User: What surface does this 70-residue minibinder cover on the SpoIIAA-like protein from Zunongwangia?
The target sequence is MNLIKFKDFQLKFAPTFMQLEIFHEGHYGVEDYKECLRLKLDVYGDKKIGIVVRRINAEDRYSFDPMLLLSGNKSIEKHANWVVLVSDKFSDKLNLKFVQIFTSLYCLSFADYNEALAFINSGSLPVL
The starting binder is NPMSLAEMIKAAANSPDDDETAPVIAKLKKVLKGADDETRMAFFEEAVKVRDKAEEKDEEEEKKKKKKKQ

Predicted structure:
């Protein structure tokens, strides 16, 4: 996957999904979303894609601005159809439930990254 | 029989059975879609408080896992 690094996160681009990896003590907010959207449009055009969200290390901590879900949900729904979260943390699963509540995205979580990739590559999404 | 917003969010996030949480999520989506901006913001603020407590709990569990690394 091609990789682009930012101050607080990095993006990897796969054929059908974009992978968001947020760094320890990083913050993901509205301005970060705008930059990711610009790159999504450059790489994928108007095609709806999946989003994979993960930590680089299991103990990493980051912050996510939940206002993105309240005010940006229509934009997110226009450009994405599913989210796969890789985490075993309760707080991350809660953030995924916020995505599920405020958007129409299909949401799944896996504790193991390789299991998540195997599921994605099996072709079961976006049906699930 | 009203659950608080915090109880509904925790139930949805912690159930091992997605079939049990799906009705709660569907109810939340319906209520929030029909709600005014003040109600949506109040739900959002409560949800953030629940998330912050969950982060504290995750931090304590991570410290326990790392107790012998040093």

Model: The site spans two helical stretches of the target and neighbouring strands and loops, though the starting binder has no reliably placed pose. All structures and binding changes here are computed, not measured. Each variant is compared with the baseline, the best design so far.

User: Substitutions are always in the binder. Say what p.Asn14Asp/p.Glu62Gly, in helices 1 and 3, does to the predicted interaction. Neither original residue has known contacts.

Model: It loosens it. The variant also lacks a dependable pose, so no contact explains the decline.

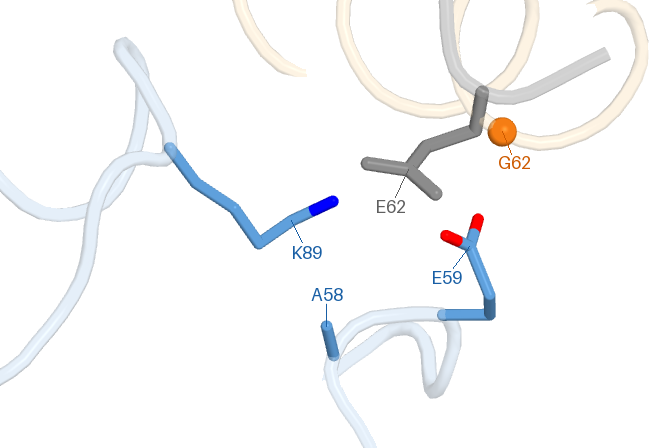
The p.Glu62Gly site near target Ala58, Glu59 and Lys89, with the old side chain gray, the new one orange and target residues blue. Only one of the repeated predictions is pictured each time, with dashes for its possible hydrogen bonds; the text follows the consensus of the predictions, so the two can differ.

User: For predicted binding, is p.Ala13Val/p.Ile25Ala, in helices 1 and 2 of the same unplaced binder, an upgrade or a downgrade?

Model: A downgrade. The pose remains uncertain, and the two effects cannot be separated.

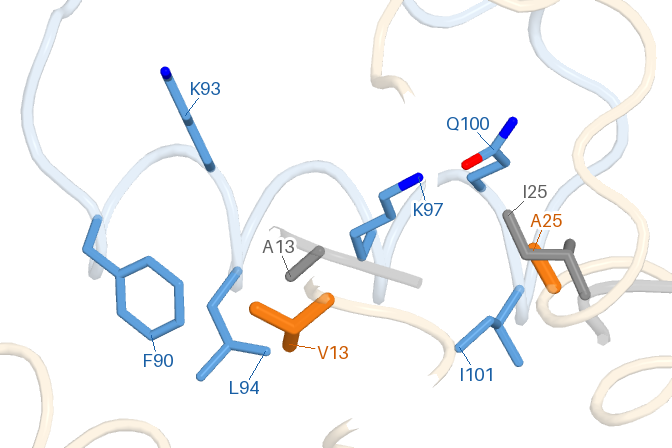
The p.Ala13Val/p.Ile25Ala sites with target Phe90, Leu94, Lys97, Gln100 and Ile101.

User: Ala47 in helix 3 has no assignable partner either. If the baseline acquires p.Ala47Met, which way would binding move?

Model: Upward, the model predicts, and this becomes the baseline. A credible pose appears, with Met47 against target Phe98. The longer nonpolar side chain probably supplies an anchor that alanine is too short to offer.

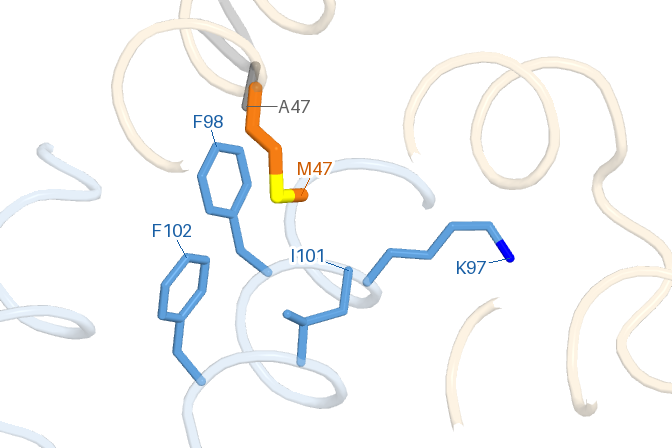
The p.Ala47Met site with target Lys97, Phe98, Ile101 and Phe102.

User: Lys29 in helix 2 hydrogen-bonds to the backbone of target Gln100 and Thr103. Arg51 in helix 3 bonds to target Asn95 and the Phe64 backbone. Would you expect p.Lys29Leu/p.Arg51Asn to loosen the hold?

Model: Yes, it is predicted to loosen, and the pose becomes uncertain. Leucine's side chain cannot hydrogen-bond and asparagine has less reach than arginine; either could be responsible.

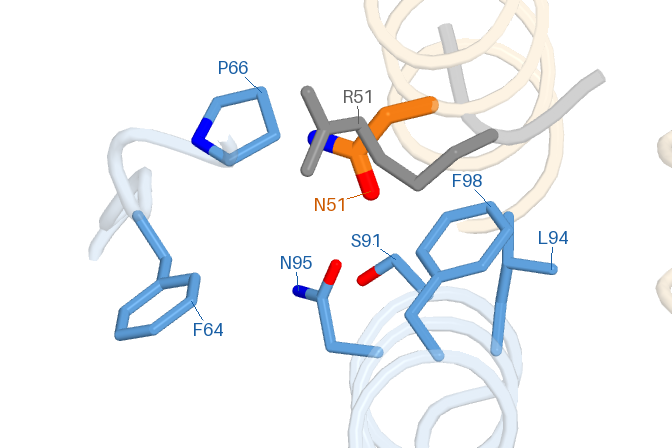
The p.Arg51Asn site with target Phe64, Pro66, Asn95 and Phe98.

User: Ile25 rests against target Lys97 and Gln100. Classify p.Ile25Lys as affinity-enhancing, affinity-reducing or neutral in the model.

Model: Affinity-enhancing as modelled, so it is kept. The binder shifts, and Lys25 lies against target Ile101. Binder Ile9 reaches target Phe98, while Ala13 gains a backbone hydrogen bond and Asp17 a salt bridge with target Lys97. Binder Lys29 loses its backbone bonds. The benefit may come from this reseating more than from the lysine's own contact.

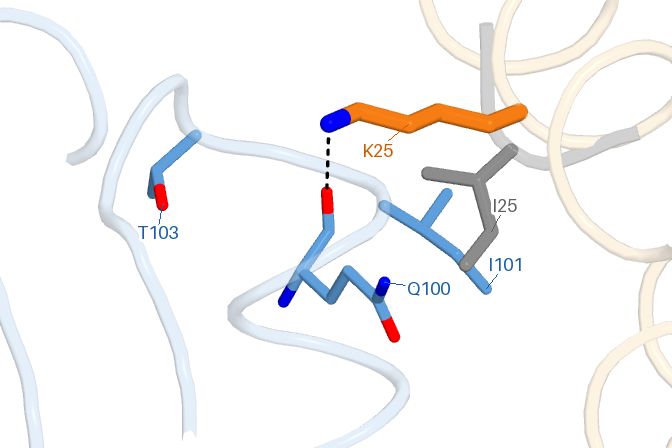
The p.Ile25Lys site with target Gln100, Ile101 and Thr103, the old binder laid onto the new pose.

User: Lys57 in helix 3 leans on target Phe90. What does p.Lys57Asp do to the interaction?

Model: It loosens it sharply in the prediction. Asp57 finds no lasting partner, and despite some new contacts elsewhere, binder Phe43 leaves target Leu70 and Phe102. Lysine's long, positively charged side chain probably suits an aromatic face much better than a short acid does.

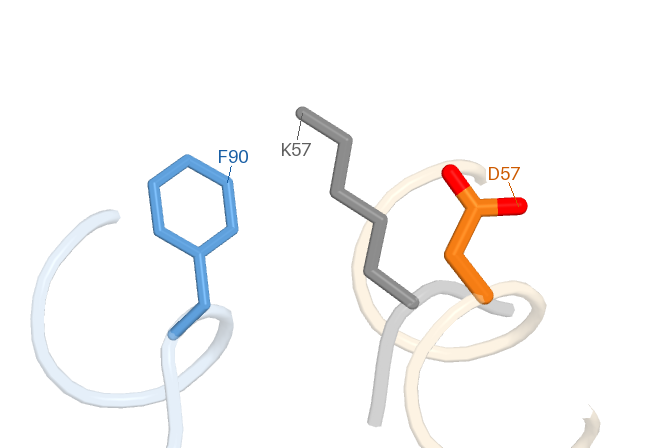
The p.Lys57Asp site with target Phe90.

User: Nearby, Ala54 fits against target Phe90 and Ser91. Is p.Ala54Arg/p.Lys57Ser, which also replaces that lysine, an upgrade or a downgrade?

Model: A large predicted downgrade, with no trustworthy pose. Arginine may crowd the space alanine occupies, and serine may fall short of Phe90.

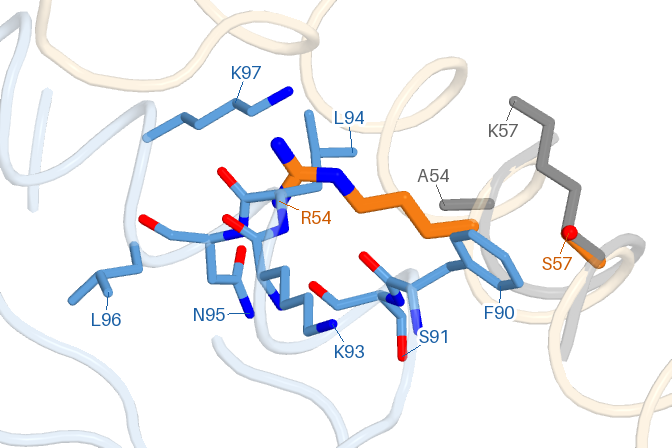
The p.Ala54Arg/p.Lys57Ser sites with target Phe90, Ser91 and Leu94, the variant laid onto the earlier pose.

User: Arg40 in helix 3 hydrogen-bonds to the backbone of target Leu70. Where would p.Arg40Phe take binding?

Model: Steeply downward, most likely, and the model can no longer place the binder. Phenylalanine's ring cannot donate that bond, which suggests this spot favors a flexible polar side chain.

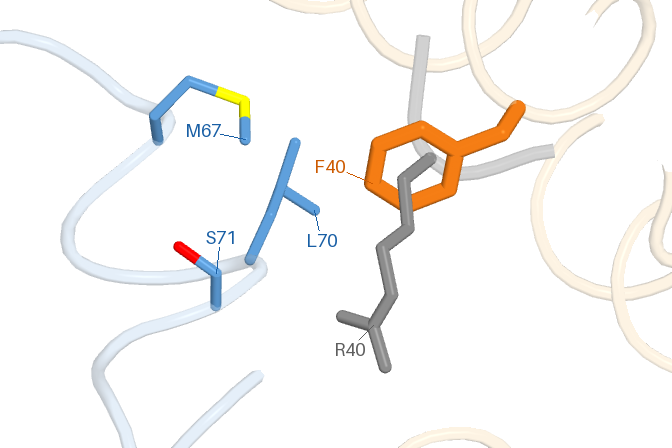
The p.Arg40Phe site with target Met67, Leu70 and Ser71.

User: Would you expect p.Lys25Trp/p.Arg40Tyr to loosen the hold? It replaces that arginine and the lysine touching target Ile101.

Model: Yes, greatly, by prediction. Trp25 meets target Lys97 and Ile101, and Tyr40 meets Leu70 and Phe102, but helix 1 gives up contacts with target Phe98 and Lys97. The new packing apparently fails to compensate. Both aromatics at position 40 accompany large losses, though the tryptophan may contribute here.

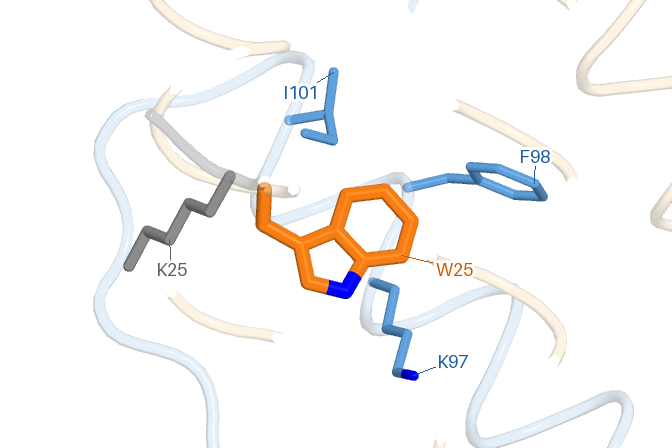
The p.Lys25Trp site with target Lys97, Phe98 and Ile101, the old binder laid onto the new pose.

User: Ser15, in a loop, has a backbone hydrogen bond with target Lys97. Asp58 in helix 3 bonds to the backbone of target Phe90 and Ser91, and to the Ser91 side chain. How would you classify p.Ser15Asp/p.Asp58Tyr?

Model: Strongly affinity-reducing in the model, with no settled pose. Aspartate is well suited to accepting backbone hydrogen bonds near the start of a helix, and tyrosine probably cannot copy that. The loop substitution may also matter.

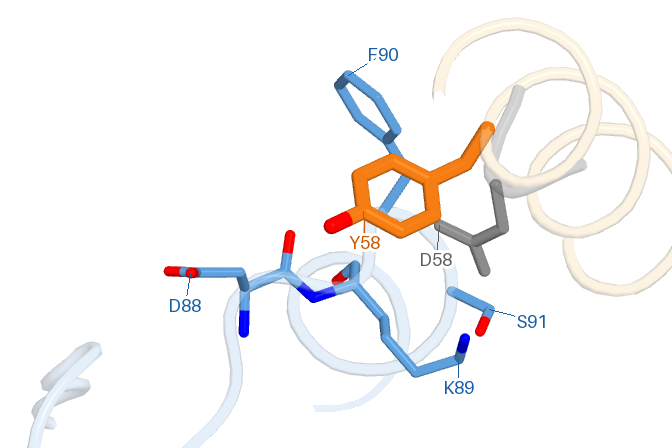
The p.Asp58Tyr site with target Asp88, Lys89, Phe90 and Ser91, the variant laid onto the earlier pose.

User: In the current pose, Arg51 only grazes target Ser63, Phe64, Pro66 and Leu94, and Glu55, a turn along, brushes Ser63 and Ser91. Say what p.Arg51Gln/p.Glu55Leu does.

Model: It tightens the predicted interaction and becomes the baseline. Gln51 hydrogen-bonds to target Asn95 and the Phe64 backbone while touching Pro66 and Leu94. Leu55 settles against target Arg61 and Ser91. Two loosely engaged charged residues give way to closer-fitting neutral ones, which plausibly explains the gain, but neither earns the credit alone.

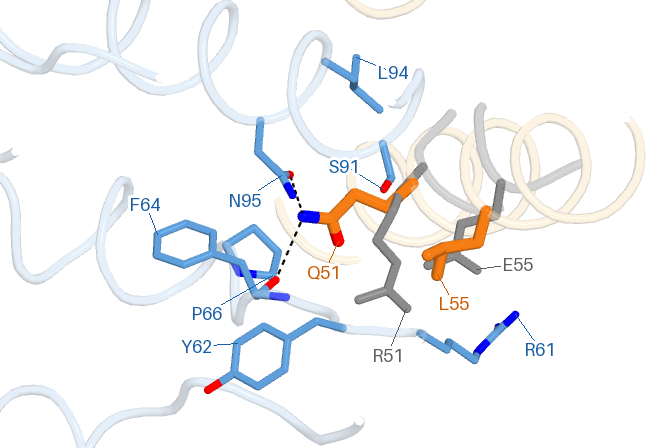
The p.Arg51Gln/p.Glu55Leu sites with target Arg61, Phe64, Pro66, Ser91, Leu94 and Asn95.

User: Thr21 in helix 2 has no regular partner, and Phe44 in helix 3 covers target Pro66 and Met67. Is p.Thr21Ile/p.Phe44Met an upgrade or a downgrade?

Model: Neither; it is a sideways move in predicted binding, and the baseline stays. Ile21 reaches target Ile101 and Met44 adds Leu70, while binder Phe43 loses target Phe102. Gains and losses may cancel.

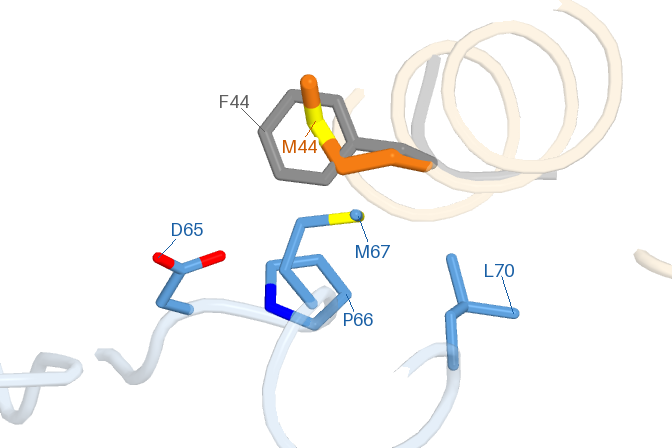
The p.Phe44Met site with target Asp65, Pro66, Met67 and Leu70.

User: Met47 now touches target Pro66, Leu70, Phe98 and Phe102, and its neighbour Val48 touches Pro66. If the baseline acquires p.Met47Tyr/p.Val48Tyr, which way would binding move?

Model: Upward, according to the model, and both are carried forward. Tyr47 lies among target Phe64, Pro66, Leu69, Leu94 and Phe98 and hydrogen-bonds to Asn95. Tyr48 contacts target His27 and Pro66 and bonds to Asp65. Tyrosine probably suits both spots because its ring covers nonpolar surface while its hydroxyl finds a polar partner. Binder Arg40 meanwhile trades its bond to target Leu70 for packing, so that bond seems dispensable here.

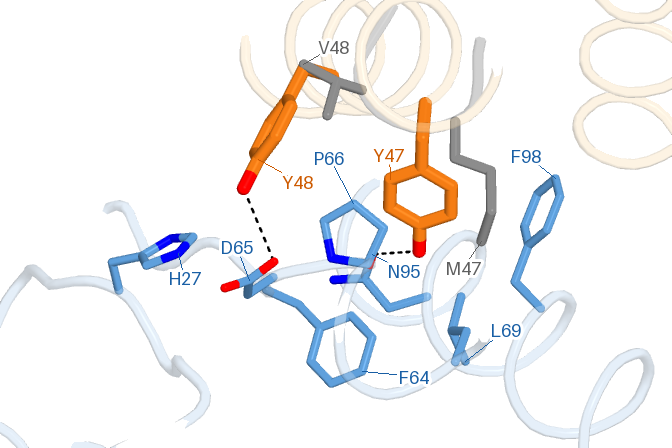
The p.Met47Tyr/p.Val48Tyr sites with target His27, Phe64, Asp65, Pro66, Leu69, Asn95 and Phe98.

User: Ala54 still sits against target Phe90 and Ser91. Would you expect p.Ala54Ser to loosen the hold?

Model: No, the predicted hold is about the same, and alanine stays. Serine keeps those partners, so a small side chain seems to fit with or without a hydroxyl.

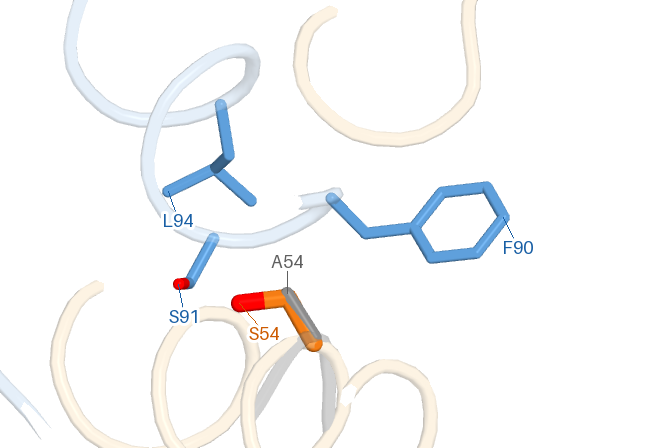
The p.Ala54Ser site with target Phe90, Ser91 and Leu94.

User: Ala13 touches target Phe98 and has a backbone bond with Lys97. Leu32 in helix 2 contacts target Leu70 and Phe102. Classify p.Ala13Ser/p.Leu32Phe.

Model: Markedly affinity-reducing, as computed. Ser13 keeps the bond but leaves Phe98, as does binder Ala12. Phe32 keeps leucine's partners, yet binder Arg40 and Phe44 come off target Leu70. Added polarity beside Phe98 or added bulk beside Leu70 could be the cause.

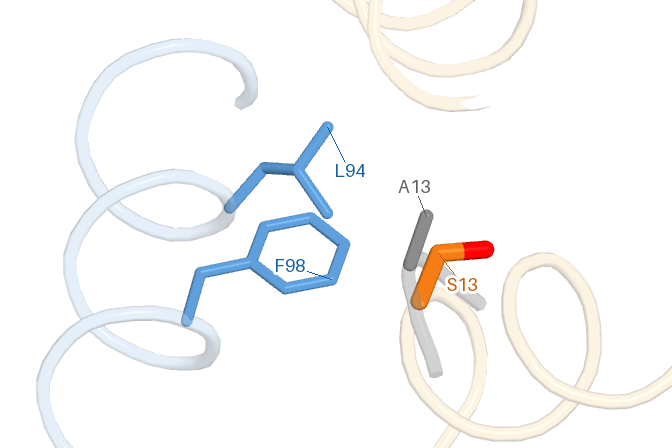
The p.Ala13Ser site with target Leu94 and Phe98.

User: Phe43 in helix 3 also presses on target Leu70 and Phe102. What does p.Phe43Asn do to the interaction?

Model: It loosens it severely in the model, leaving no reliable pose. A small polar amide probably cannot replace the ring in this hydrophobic patch.

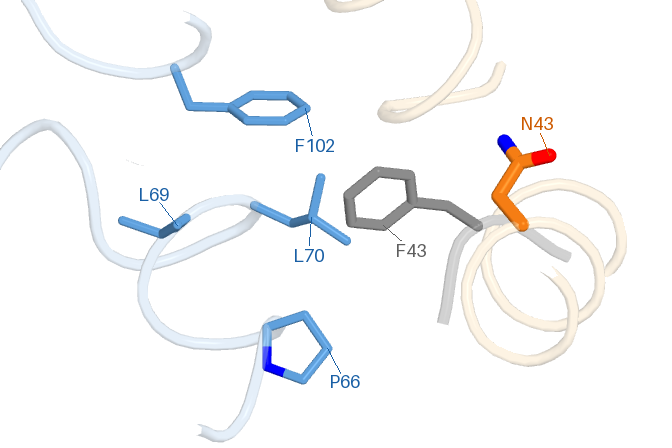
The p.Phe43Asn site with target Pro66, Leu69, Leu70 and Phe102.

User: Asp52 in helix 3 forms a salt bridge with target Arg61, and Ala54 adjoins target Phe90 and Ser91. Is p.Asp52Pro/p.Ala54Ile an upgrade or a downgrade?

Model: A major downgrade in predicted binding, and the placement becomes doubtful. Proline removes the charge and tends to disrupt helices, while isoleucine may be too bulky. Their shares are unknown.

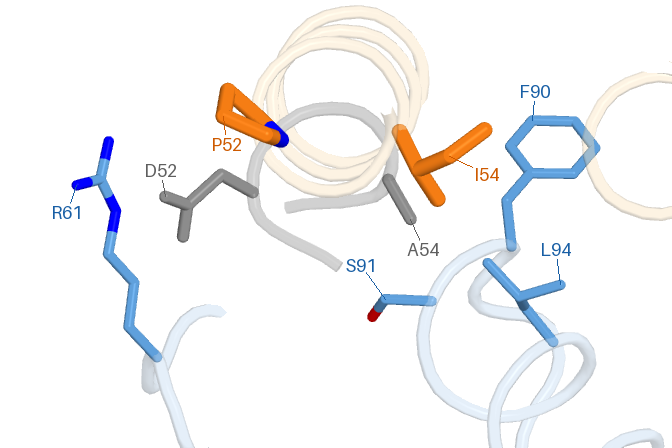
The p.Asp52Pro/p.Ala54Ile sites with target Arg61, Phe90, Ser91 and Leu94.

User: Phe44 now covers target Pro66, Met67 and Leu70. Glu62 forms a salt bridge with target Lys89 but lies close to the like charge of target Glu59. Which way would p.Phe44Tyr/p.Glu62Asn move binding?

Model: Upward, most likely, making a new baseline. Tyr44 keeps the same partners, and Asn62 hydrogen-bonds to Lys89 while remaining beside Glu59. Relief of charge repulsion is a plausible reason, although the tyrosine's contribution is not isolated.

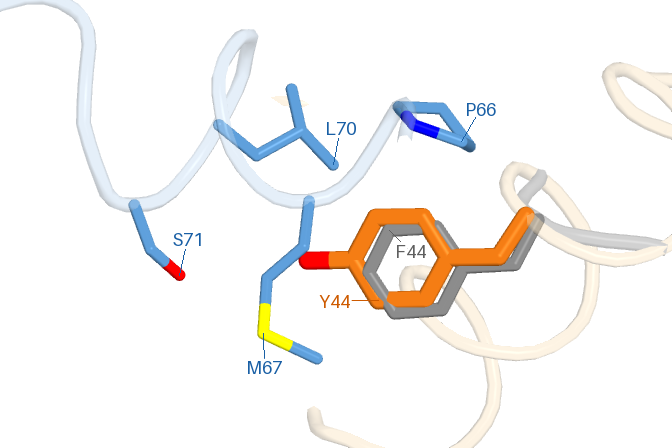
The p.Phe44Tyr site with target Pro66, Met67, Leu70 and Ser71.

User: Which design is best overall?

Model: That last variant, which has a confidently modelled interface and is predicted to bind far better than the start. It carries p.Ile25Lys/p.Phe44Tyr/p.Ala47Tyr/p.Val48Tyr/p.Arg51Gln/p.Glu55Leu/p.Glu62Asn.
Its sequence is NPMSLAEMIKAAANSPDDDETAPVKAKLKKVLKGADDETRMAFYEEYYKVQDKALEKDEEENKKKKKKKQ

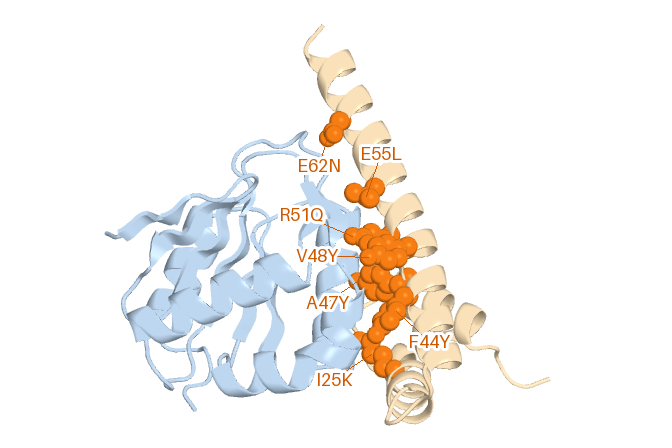
The final complex, with the target pale blue, the binder pale orange and side chains that differ from the start as orange spheres.

User: What does this target want from a binder?

Model: The predictions favor an interface carried mainly by helix 3, with aromatics at binder positions 43, 44, 47 and 48 covering target Pro66, Met67, Leu69, Leu70, Phe98 and Phe102. Tyrosines at 47 and 48 also reach target Asn95 and Asp65. Binder Ile9, Ala12, Ala13, Lys25 and Leu32 support this patch from the other helices.

Around it, they favor binder Arg40 near target Leu70 and Ser71, Gln51 for hydrogen bonds, and Asp52 and Leu55 against target Arg61. By target Phe90 and Ser91, they favor a small residue at 54, a long lysine at 57 and aspartate at 58, with a neutral amide at 62 beside target Glu59.

The clearest things to avoid are a small polar residue at 43, an aromatic at 40 and a short acid at 57. Bulk at 54 or 58 and proline at 52 also look unfavorable, though that evidence comes only from paired substitutions.